Client: My target is a YdhG-like domain-containing protein from Lactobacillaceae: MAFYDDYLAKIENPDHRQKMARVLQWVEKRYPNLAGRIAWNQPMFTDHGTFIIGFSVAQKHFAFAGEDEVIAVFGPEFDRLGLSYGKKLVRVSFDQEVPYDLLAKVIEYNIADKQDCQTFWRPRAK

The starting design is an 84-residue minibinder: SKEERIKILEKEFKSLKKQFKSLFKAVKAGNQGATVDTNLEYMDKSAIIQPQNDVKSGMFDTATYVIFQLELIYYMRKDEIKEQ

Backbone model:
């Protein structure tokens, strides 16, 4: 039983559900030291108690979030790949291939950048 | 309309921020009976229950961490509404 099974069951479109399942399984397999849980009705992965990446699902895309720093650092790559993104979320259409290399870069950036982070979120300057 | 729903979501988010700041102060002052009480259509009730329990249990040291969590949920819900 995976921690996200009930979450996935709520996704009505079976093709979207399967694609999201593959993404979450990929994260677990590639990063076995991340702890996965449902928080606030969303699947999230943490490392030593600090937030690394979270996911959400809309009607035509899924989104991932890795804090404001990920948007700042990876914005140019999101632009080159034609991905829609906002202040917090990066969107991946269910009609496109999942950019696993990009996901890996984002996850690994946060793991490294937050290795000494002792709070759930990065501390912000006011 | 999508615009109207997003405006309601934004009002809910602002209300939750204010109420959670007040909840944090009340709990620190020993009032364990304090609650967040707002009518949510788009932030939904799970946006209250988990954070309220976390504040009361001492999970978070400052109101800031609850507010960061509410921000993430706000943007996730806003994104869902825009794509509806």
């Amino acid at each position: 039983m995976a921690f996200y099974d009930d979450y996935l069951a709520k996704i009505e479109n079976p093709d979207h559900r399967q694609k999201m399942a593959r993404v979450l399984q990929w994260v677990e397999k590639r990063y076995p030291n991340l702890a996965g849980r449902i928080a606030w009705n969303q699947p999230m992965f943490t490392d030593h108690g600090t937030f690394i990446i979270g996911f959400s699902v809309a009607q035509k895309h899924f989104a991932f979030a890795g804090e404001d720093e990920v948007i700042a650092v990876f914005g140019p790559e999101f632009d080159r790949l034609g991905l829609s993104y906002g202040k917090k979320l990066v969107r991946v259409s269910f009609d496109q291939e999942v950019p696993y290399d990009l996901l890996a870069k984002v996850i690994e950036y946060n793991i490294a950048d937050k290795q000494d982070c002792q709070t759930f979120w990065r501390p912000r300057a006011k | 309309s999508k615009e109207e729903r997003i405006k309601i979501l934004e009002k809910e988010f602002k209300s939750l921020k204010k109420q959670f700041k007040s909840l944090f102060k009340a709990v620190k002052a020993g009032n364990q009976g304090a609650t967040v009480d707002t009518n949510l259509e788009y932030m939904d009730k799970s946006a209250i229950i988990q954070p309220q329990n976390d504040v009361k249990s001492g999970m978070f040291d400052t109101a800031t961490y609850v507010i960061f969590q509410l921000e993430l949920i706000y943007y996730m819900r806003k994104d869902e509404i825009k794509e509806q």

What does the site on the target offer?

Consultant: Its strands carry polar residues such as N41, Q42, S56, H61 and R91. Its loops supply the aromatic W40, F120 and W121, the aliphatic L89, and positive charges including K87, K88 and R124. The structures and binding effects I describe are plausible, but they are computed predictions, not measurements.

Each design adds mutations to the template, meaning the best binder so far, and is compared with it. The starting design is the first template, and it has no reliable predicted placement on the target.

Client: What do S46L and D54Y in helix 2 do, together with E80D in helix 3?

Consultant: That design is expected to be a weaker binder. Two small polar side chains become larger and more hydrophobic, and an acid is shortened. Neither design has a dependable position on the target, so contacts cannot explain the difference.

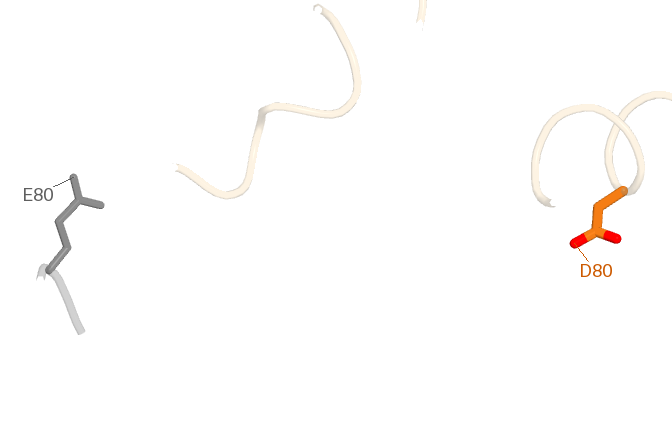
E80D in overlaid binders, with the old side chain gray and the new one orange; target residues, blue in these close-ups, are too distant to appear here. Here and below, any dashes link polar atoms that lie close in one sampled model; some don't hold up in repeat predictions, and the text doesn't count them.

Client: How about Q69E, E71D and E80D, all in helix 3?

Consultant: A weaker binder is expected. The helix gains a negative charge and two of its acids lose some reach, but the placement is too uncertain to say what they face.

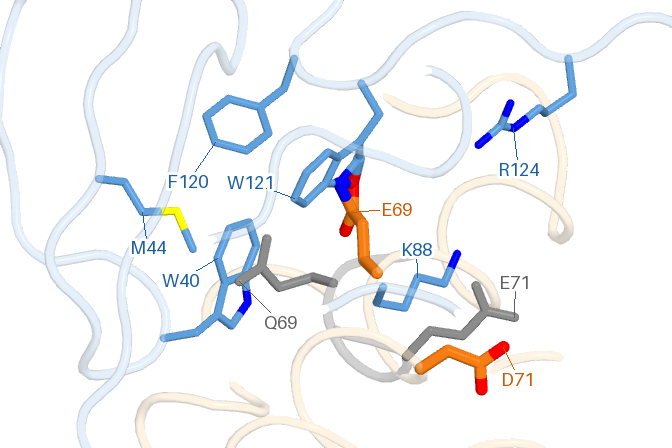
Q69E and E71D with target residues including W40, K88, W121 and R124.

Client: And E83L, at the end of helix 3?

Consultant: It is expected to make a weaker binder. Leucine replaces a carboxylate with a hydrophobic group, though there is no trustworthy interface in which to interpret that swap.

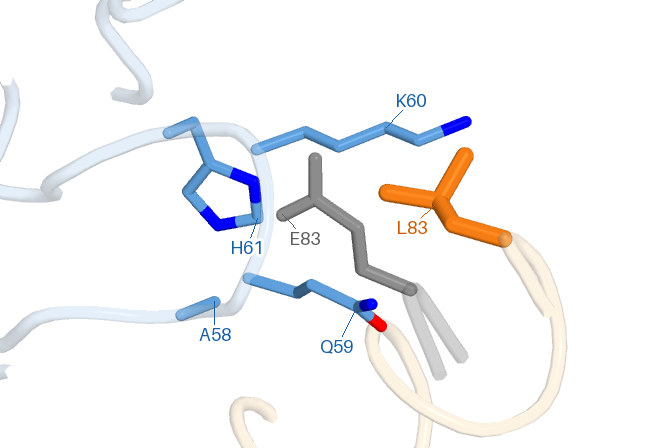
E83L with target residues A58, Q59, K60 and H61.

Client: What happens with E71D, I73Q and E83K in that helix?

Consultant: This too is expected to be a weaker binder. It shortens an acid, makes a hydrophobic position polar and reverses a charge. The docking stays unresolved, and no single mutation can take the blame.

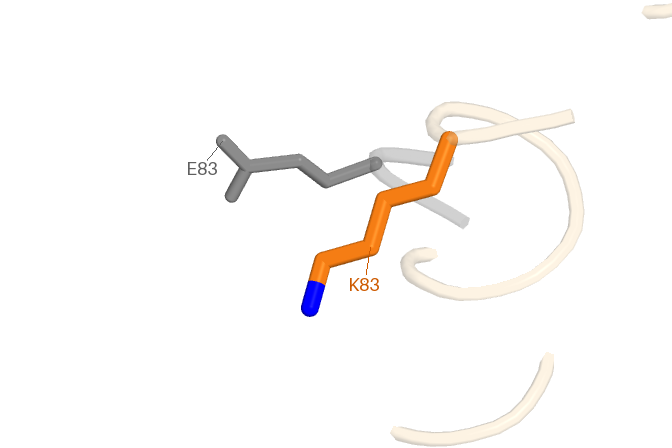
E83K in overlaid binders, with no target residue near enough to draw.

Client: What about Q84T, in the binder's tail?

Consultant: The expectation is a weaker binder. Threonine is shorter than glutamine and branches near the backbone, but I have no reliable contacts linking that to the outcome.

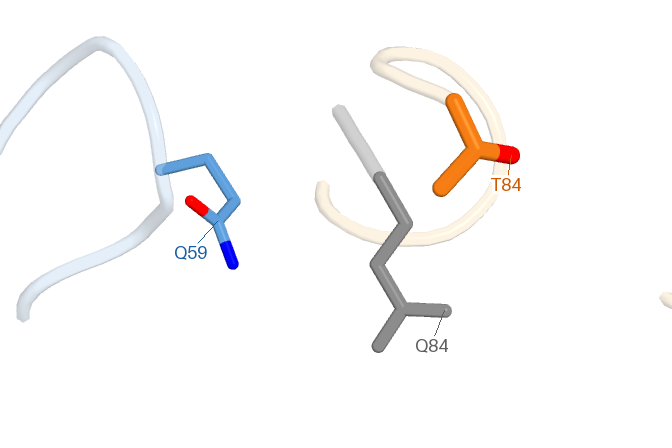
Q84T with target residue Q59.

Client: Suppose D54L in helix 2 is paired with D79N in helix 3?

Consultant: The pair is expected to give a weaker binder. Each mutation removes a negative charge with little change in size. Whether those charges meet the target is unclear in either design.

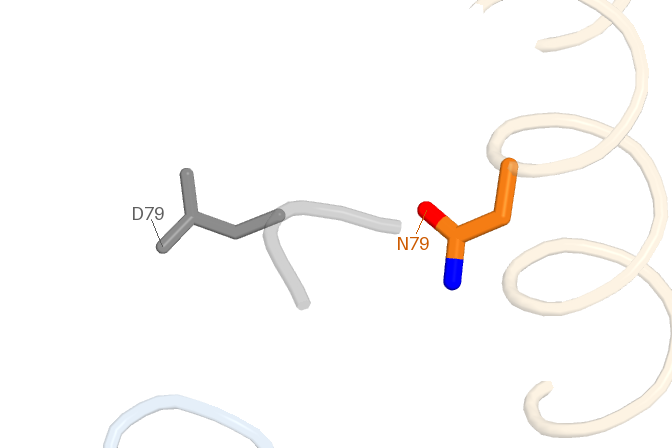
D79N in overlaid binders, with no target residue within drawing range.

Client: How do Q69D and D79E in helix 3 fare with Q84F in the tail?

Consultant: They are expected to yield a weaker binder. One acid is added, another is lengthened and the tail becomes aromatic, yet the binder still finds no convincing position.

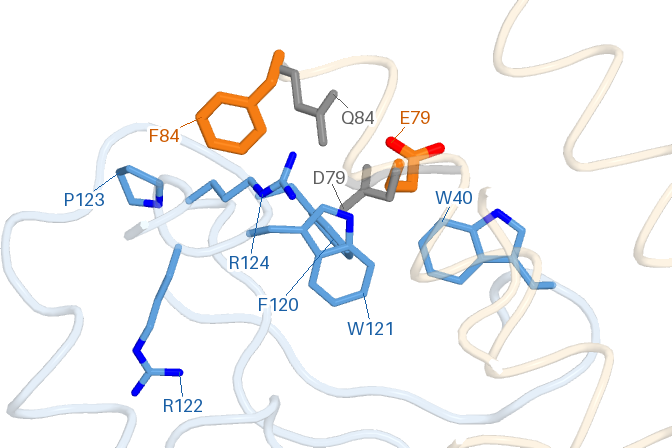
D79E and Q84F in overlaid binders, with target residues including W40, F120, W121 and R124.

Client: And I73R alone, in helix 3?

Consultant: Again, a weaker binder is expected. A hydrophobic side chain gives way to a long, charged one. The earlier design containing I73Q also fares worse, so this position may prefer a nonpolar residue, but neither offers dependable contacts. The starting design remains the template.

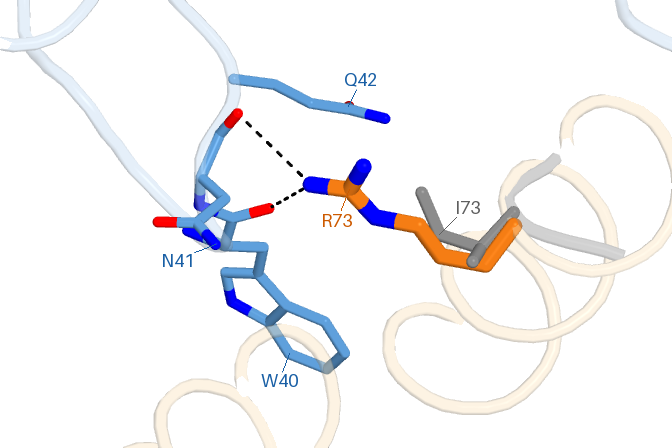
I73R in overlaid binders, with target residues W40, N41 and Q42.

Client: What about D61K in the loop before helix 3, with T64D and Y65Q early in that helix?

Consultant: This design is expected to be a much stronger binder, and it becomes the template. Unlike the start, it has a well-defined position on the target. Binder Q65 rests against target W121 and hydrogen bonds to its backbone. Binder K61 only grazes target T119, and binder D64 just reaches target K126.

Glutamine's flexible amide suits an exposed backbone, where tyrosine's ring may be hard to accommodate. That makes Y65Q a tempting explanation, but the three mutations arrive together, and the shifted charges could also matter.

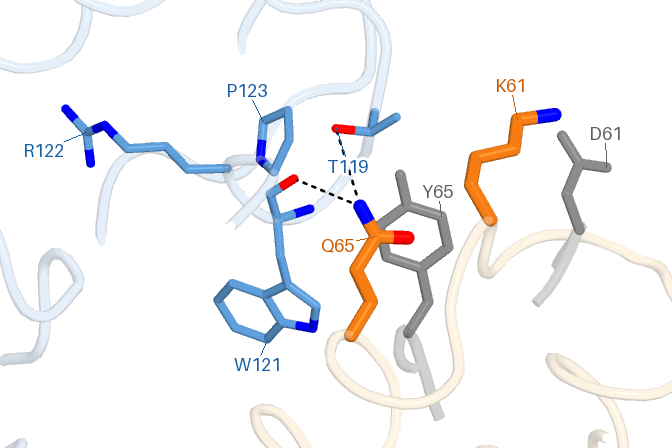
Y65Q and D61K with target residues T119, W121, R122 and P123.

Client: On that template, what do S46L in helix 2 and Y75V in helix 3 do?

Consultant: They are expected to produce a weaker binder. Binder S46 hydrogen bonds to target N41, whereas leucine has no hydroxyl and merely brushes it. Binder Y75 lies across target K87, K88 and L89, and the shorter valine no longer reaches K87. Either loss may outweigh the new packing of binder L72 against target W40.

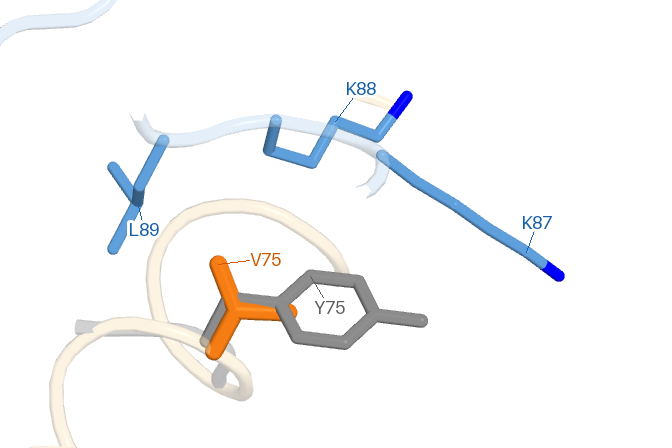
Y75V with target residues K87, K88 and L89.

Client: How about M76W, next along helix 3?

Consultant: A much weaker binder is expected. Methionine fits among target Q42, S56 and L89, while tryptophan keeps only S56. Binder D79 also loses its packing against target R91, as does binder E83 against target H61. I infer that the rigid indole is too bulky here and disturbs the next turns of the helix.

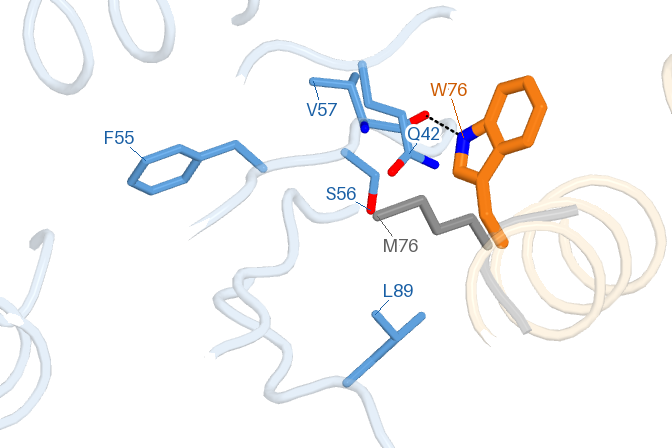
M76W with target residues Q42, F55, S56, V57 and L89.

Client: And D79Y, a turn further on?

Consultant: That is expected to be a far weaker binder. In the template, D79 sits against target H61 and R91, hydrogen bonding to the histidine and forming a salt bridge with the arginine. With tyrosine, the binder can no longer be placed reliably. Losing the charge is a likely cause, and the added bulk may contribute.

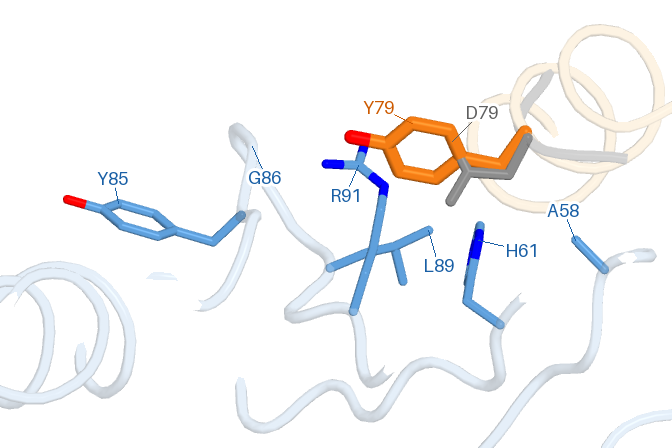
D79Y overlaid on the template's pose, with target residues including H61, L89 and R91.

Client: What comes of A47G in helix 2, F60V in the loop and Q69L in helix 3?

Consultant: Together they are expected to make a much weaker binder. All three original residues lean on the target's tryptophans: A47 on W40, F60 on W121, and Q69 on both. After the mutations, the docking becomes uncertain. Glycine and valine offer less packing surface, and leucine changes both shape and polarity, so the fit around those rings probably suffers. Their separate shares are unknown.

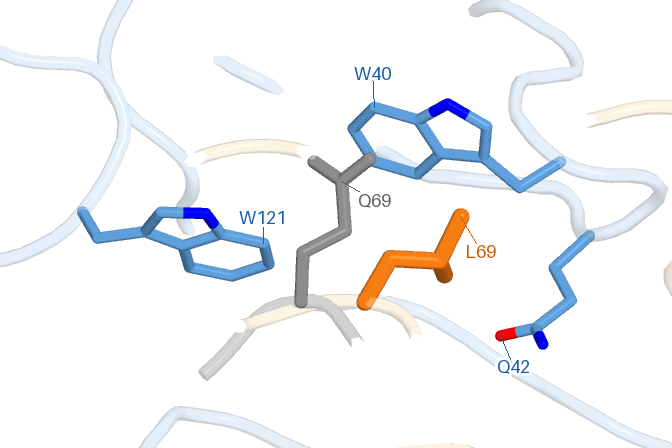
Q69L with target residues W40, Q42 and W121.

Client: What does P51L do in helix 2?

Consultant: It is expected to give a stronger binder, so L51 joins the template. Direct contact does not explain this, since proline packs against target W40 and leucine hardly meets it. However, binder F60 now gains packing against W40. Proline lacks the backbone NH that a helix uses for hydrogen bonding, so replacing it may let the helix and following loop settle more favorably.

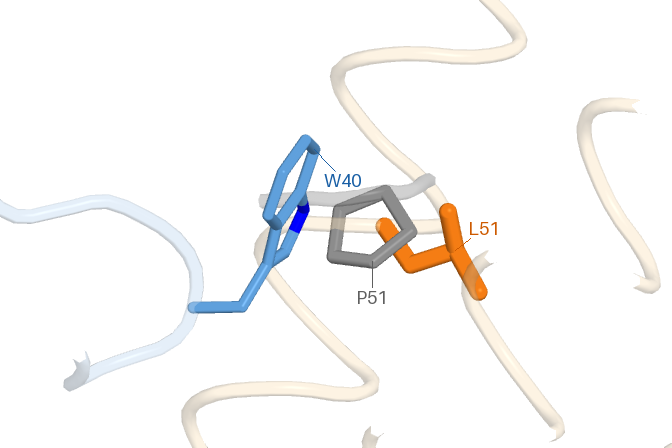
P51L with target residue W40.

Client: And E71K in helix 3?

Consultant: The expectation is a much weaker binder. Binder E71 lies against target K88 and forms a salt bridge with it, while lysine makes only glancing contact. Turning an attractive charge pair into a repulsive one is the likely reason. New packing between binder Q50 and target A39 does not compensate.

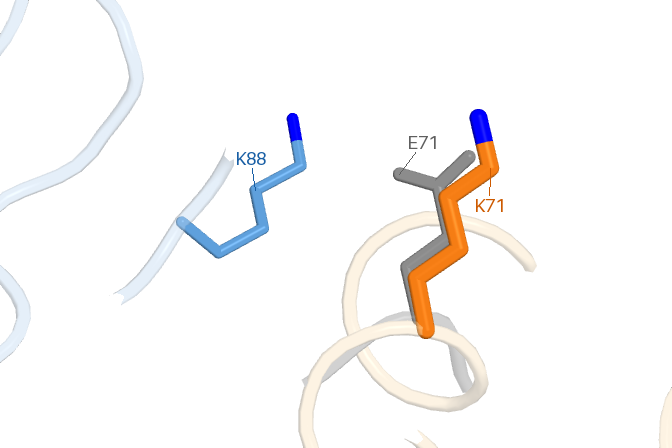
E71K with target residue K88.

Client: How about Q65I, Y75E and M76V, all in helix 3?

Consultant: This is expected to be about as strong a binder as the template, which stays unchanged. Binder I65 loses the backbone hydrogen bond to target W121, but packs against both W121 and R124. Binder E75 keeps target L89 and gives up K87 and K88, while binder V76 keeps target S56 and L89 and gives up Q42. Binder E83 also gains a hydrogen bond to the backbone of target H61. Gains and losses may cancel, so none of these mutations is necessarily neutral alone.

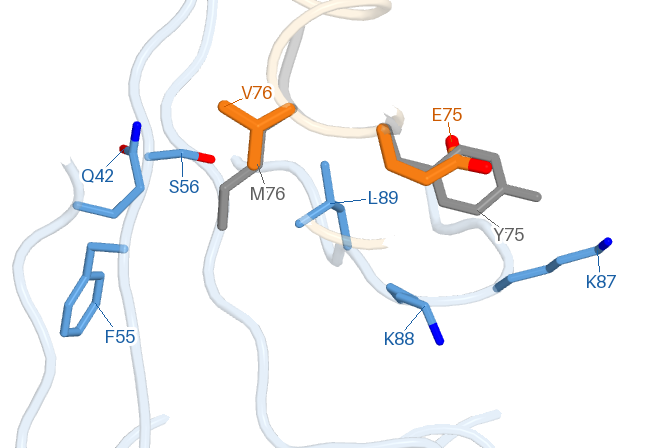
M76V and Y75E with target residues including Q42, S56, K87, K88 and L89.

Client: What happens with D79Q in the same helix?

Consultant: It is expected to be a far weaker binder. Aspartate engages target H61 and R91, whereas glutamine leaves the whole placement in doubt. Glutamine can still hydrogen bond, but it is longer and uncharged. Taken with D79Y, this suggests that the site prefers a compact carboxylate.

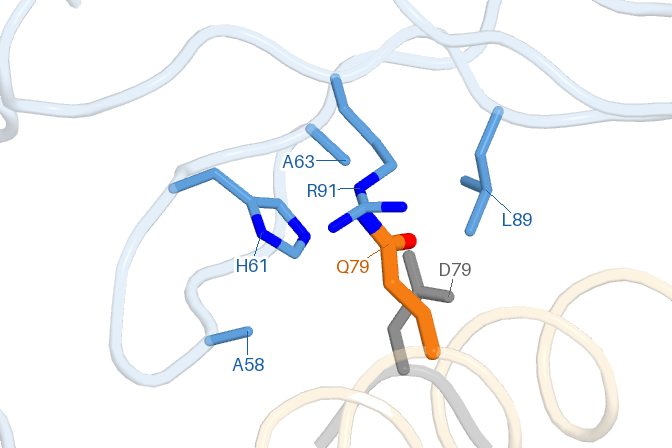
D79Q with target residues A58, H61, A63, L89 and R91.

Client: And F60Y in the loop, with Y75H in helix 3?

Consultant: A much weaker binder is expected from that pair. Template F60 contacts target W40 and W121, and template Y75 covers target K87, K88 and L89. The new design has no dependable docking, although both positions stay aromatic. An added hydroxyl may fit poorly between the tryptophans, or the smaller, more polar histidine may cover too little. The pair cannot separate these ideas.

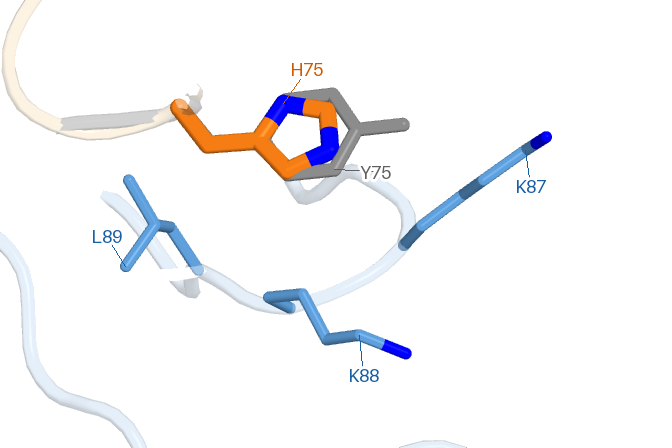
Y75H overlaid on the template's pose, with target residues K87, K88 and L89.

Client: What about F68M and E80Q, both in helix 3?

Consultant: That design is expected to be a stronger binder and becomes the template. Binder F68 packs against target E67, K88 and W121, while methionine keeps W121 and trades the others for R124. Binder E80 only skims target A58, while glutamine packs against it and hydrogen bonds to the backbone of target V57. An amide can donate a hydrogen bond where a carboxylate cannot, and a flexible methionine may adapt better to W121, but neither effect is isolated.

Elsewhere, binder K61 and Q65 gain hydrogen bonds to the backbones of target Q118 and F120, respectively, and Q65 now rests on target T119. In exchange, binder F60, E71 and Y75 lose packing against target W121, K88 and L89, respectively.

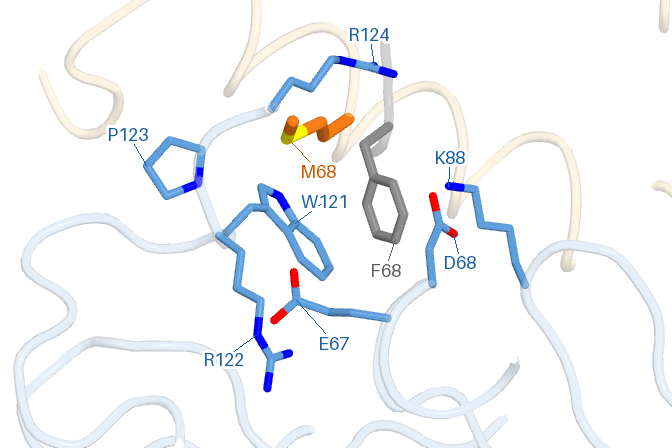
F68M with target residues including E67, K88, W121 and R124.

Client: Which design comes out best overall?

Consultant: The one carrying P51L, D61K, T64D, Y65Q, F68M and E80Q. It has a confidently modelled interface and is expected to be a much stronger binder than the start. Its sequence is: SKEERIKILEKEFKSLKKQFKSLFKAVKAGNQGATVDTNLEYMDKSAIIQLQNDVKSGMFKTADQVIMQLELIYYMRKDQIKEQ

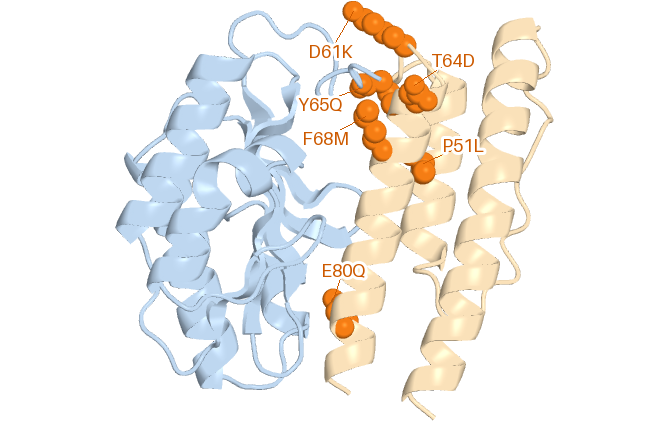
The whole final complex, with the target pale blue, the binder pale orange and the side chains that differ from the start as orange spheres.

Client: So what does this target want from a binder?

Consultant: The predictions favor a helix whose acids meet the target's positive charges. Single mutations give the clearest support to binder D79, which pairs with target R91 and H61, and binder E71, which in the final design pairs with target K88 and R124. Between them, position 76 appears to want a moderately sized hydrophobic side chain against target S56 and L89. Methionine serves, and valine is tolerated in one combination.

They also favor close packing around the target's tryptophans. Binder A47, M59, F60 and I73 provide nonpolar surface for W40, binder M68 and L72 do so for W121, and binder Q69 touches both. Nearby in helix 2, leucine is preferred to proline at 51.

Around that core, the favored design uses polar side chains, though their individual worth is less certain. Binder D44 and S46 hydrogen bond to target N41, binder Q50 and D54 to target W40, and binder K61, Q65, Q80 and E83 to the target's backbone. Binder Y75 covers target K87 and K88, but is replaceable in at least one combination.

The predictions argue most clearly against a larger, neutral residue at binder position 79, a positive charge at 71 and a bulky ring at 76. They also suggest caution with F60, since both designs that alter it, each alongside other mutations, are expected to be much weaker binders.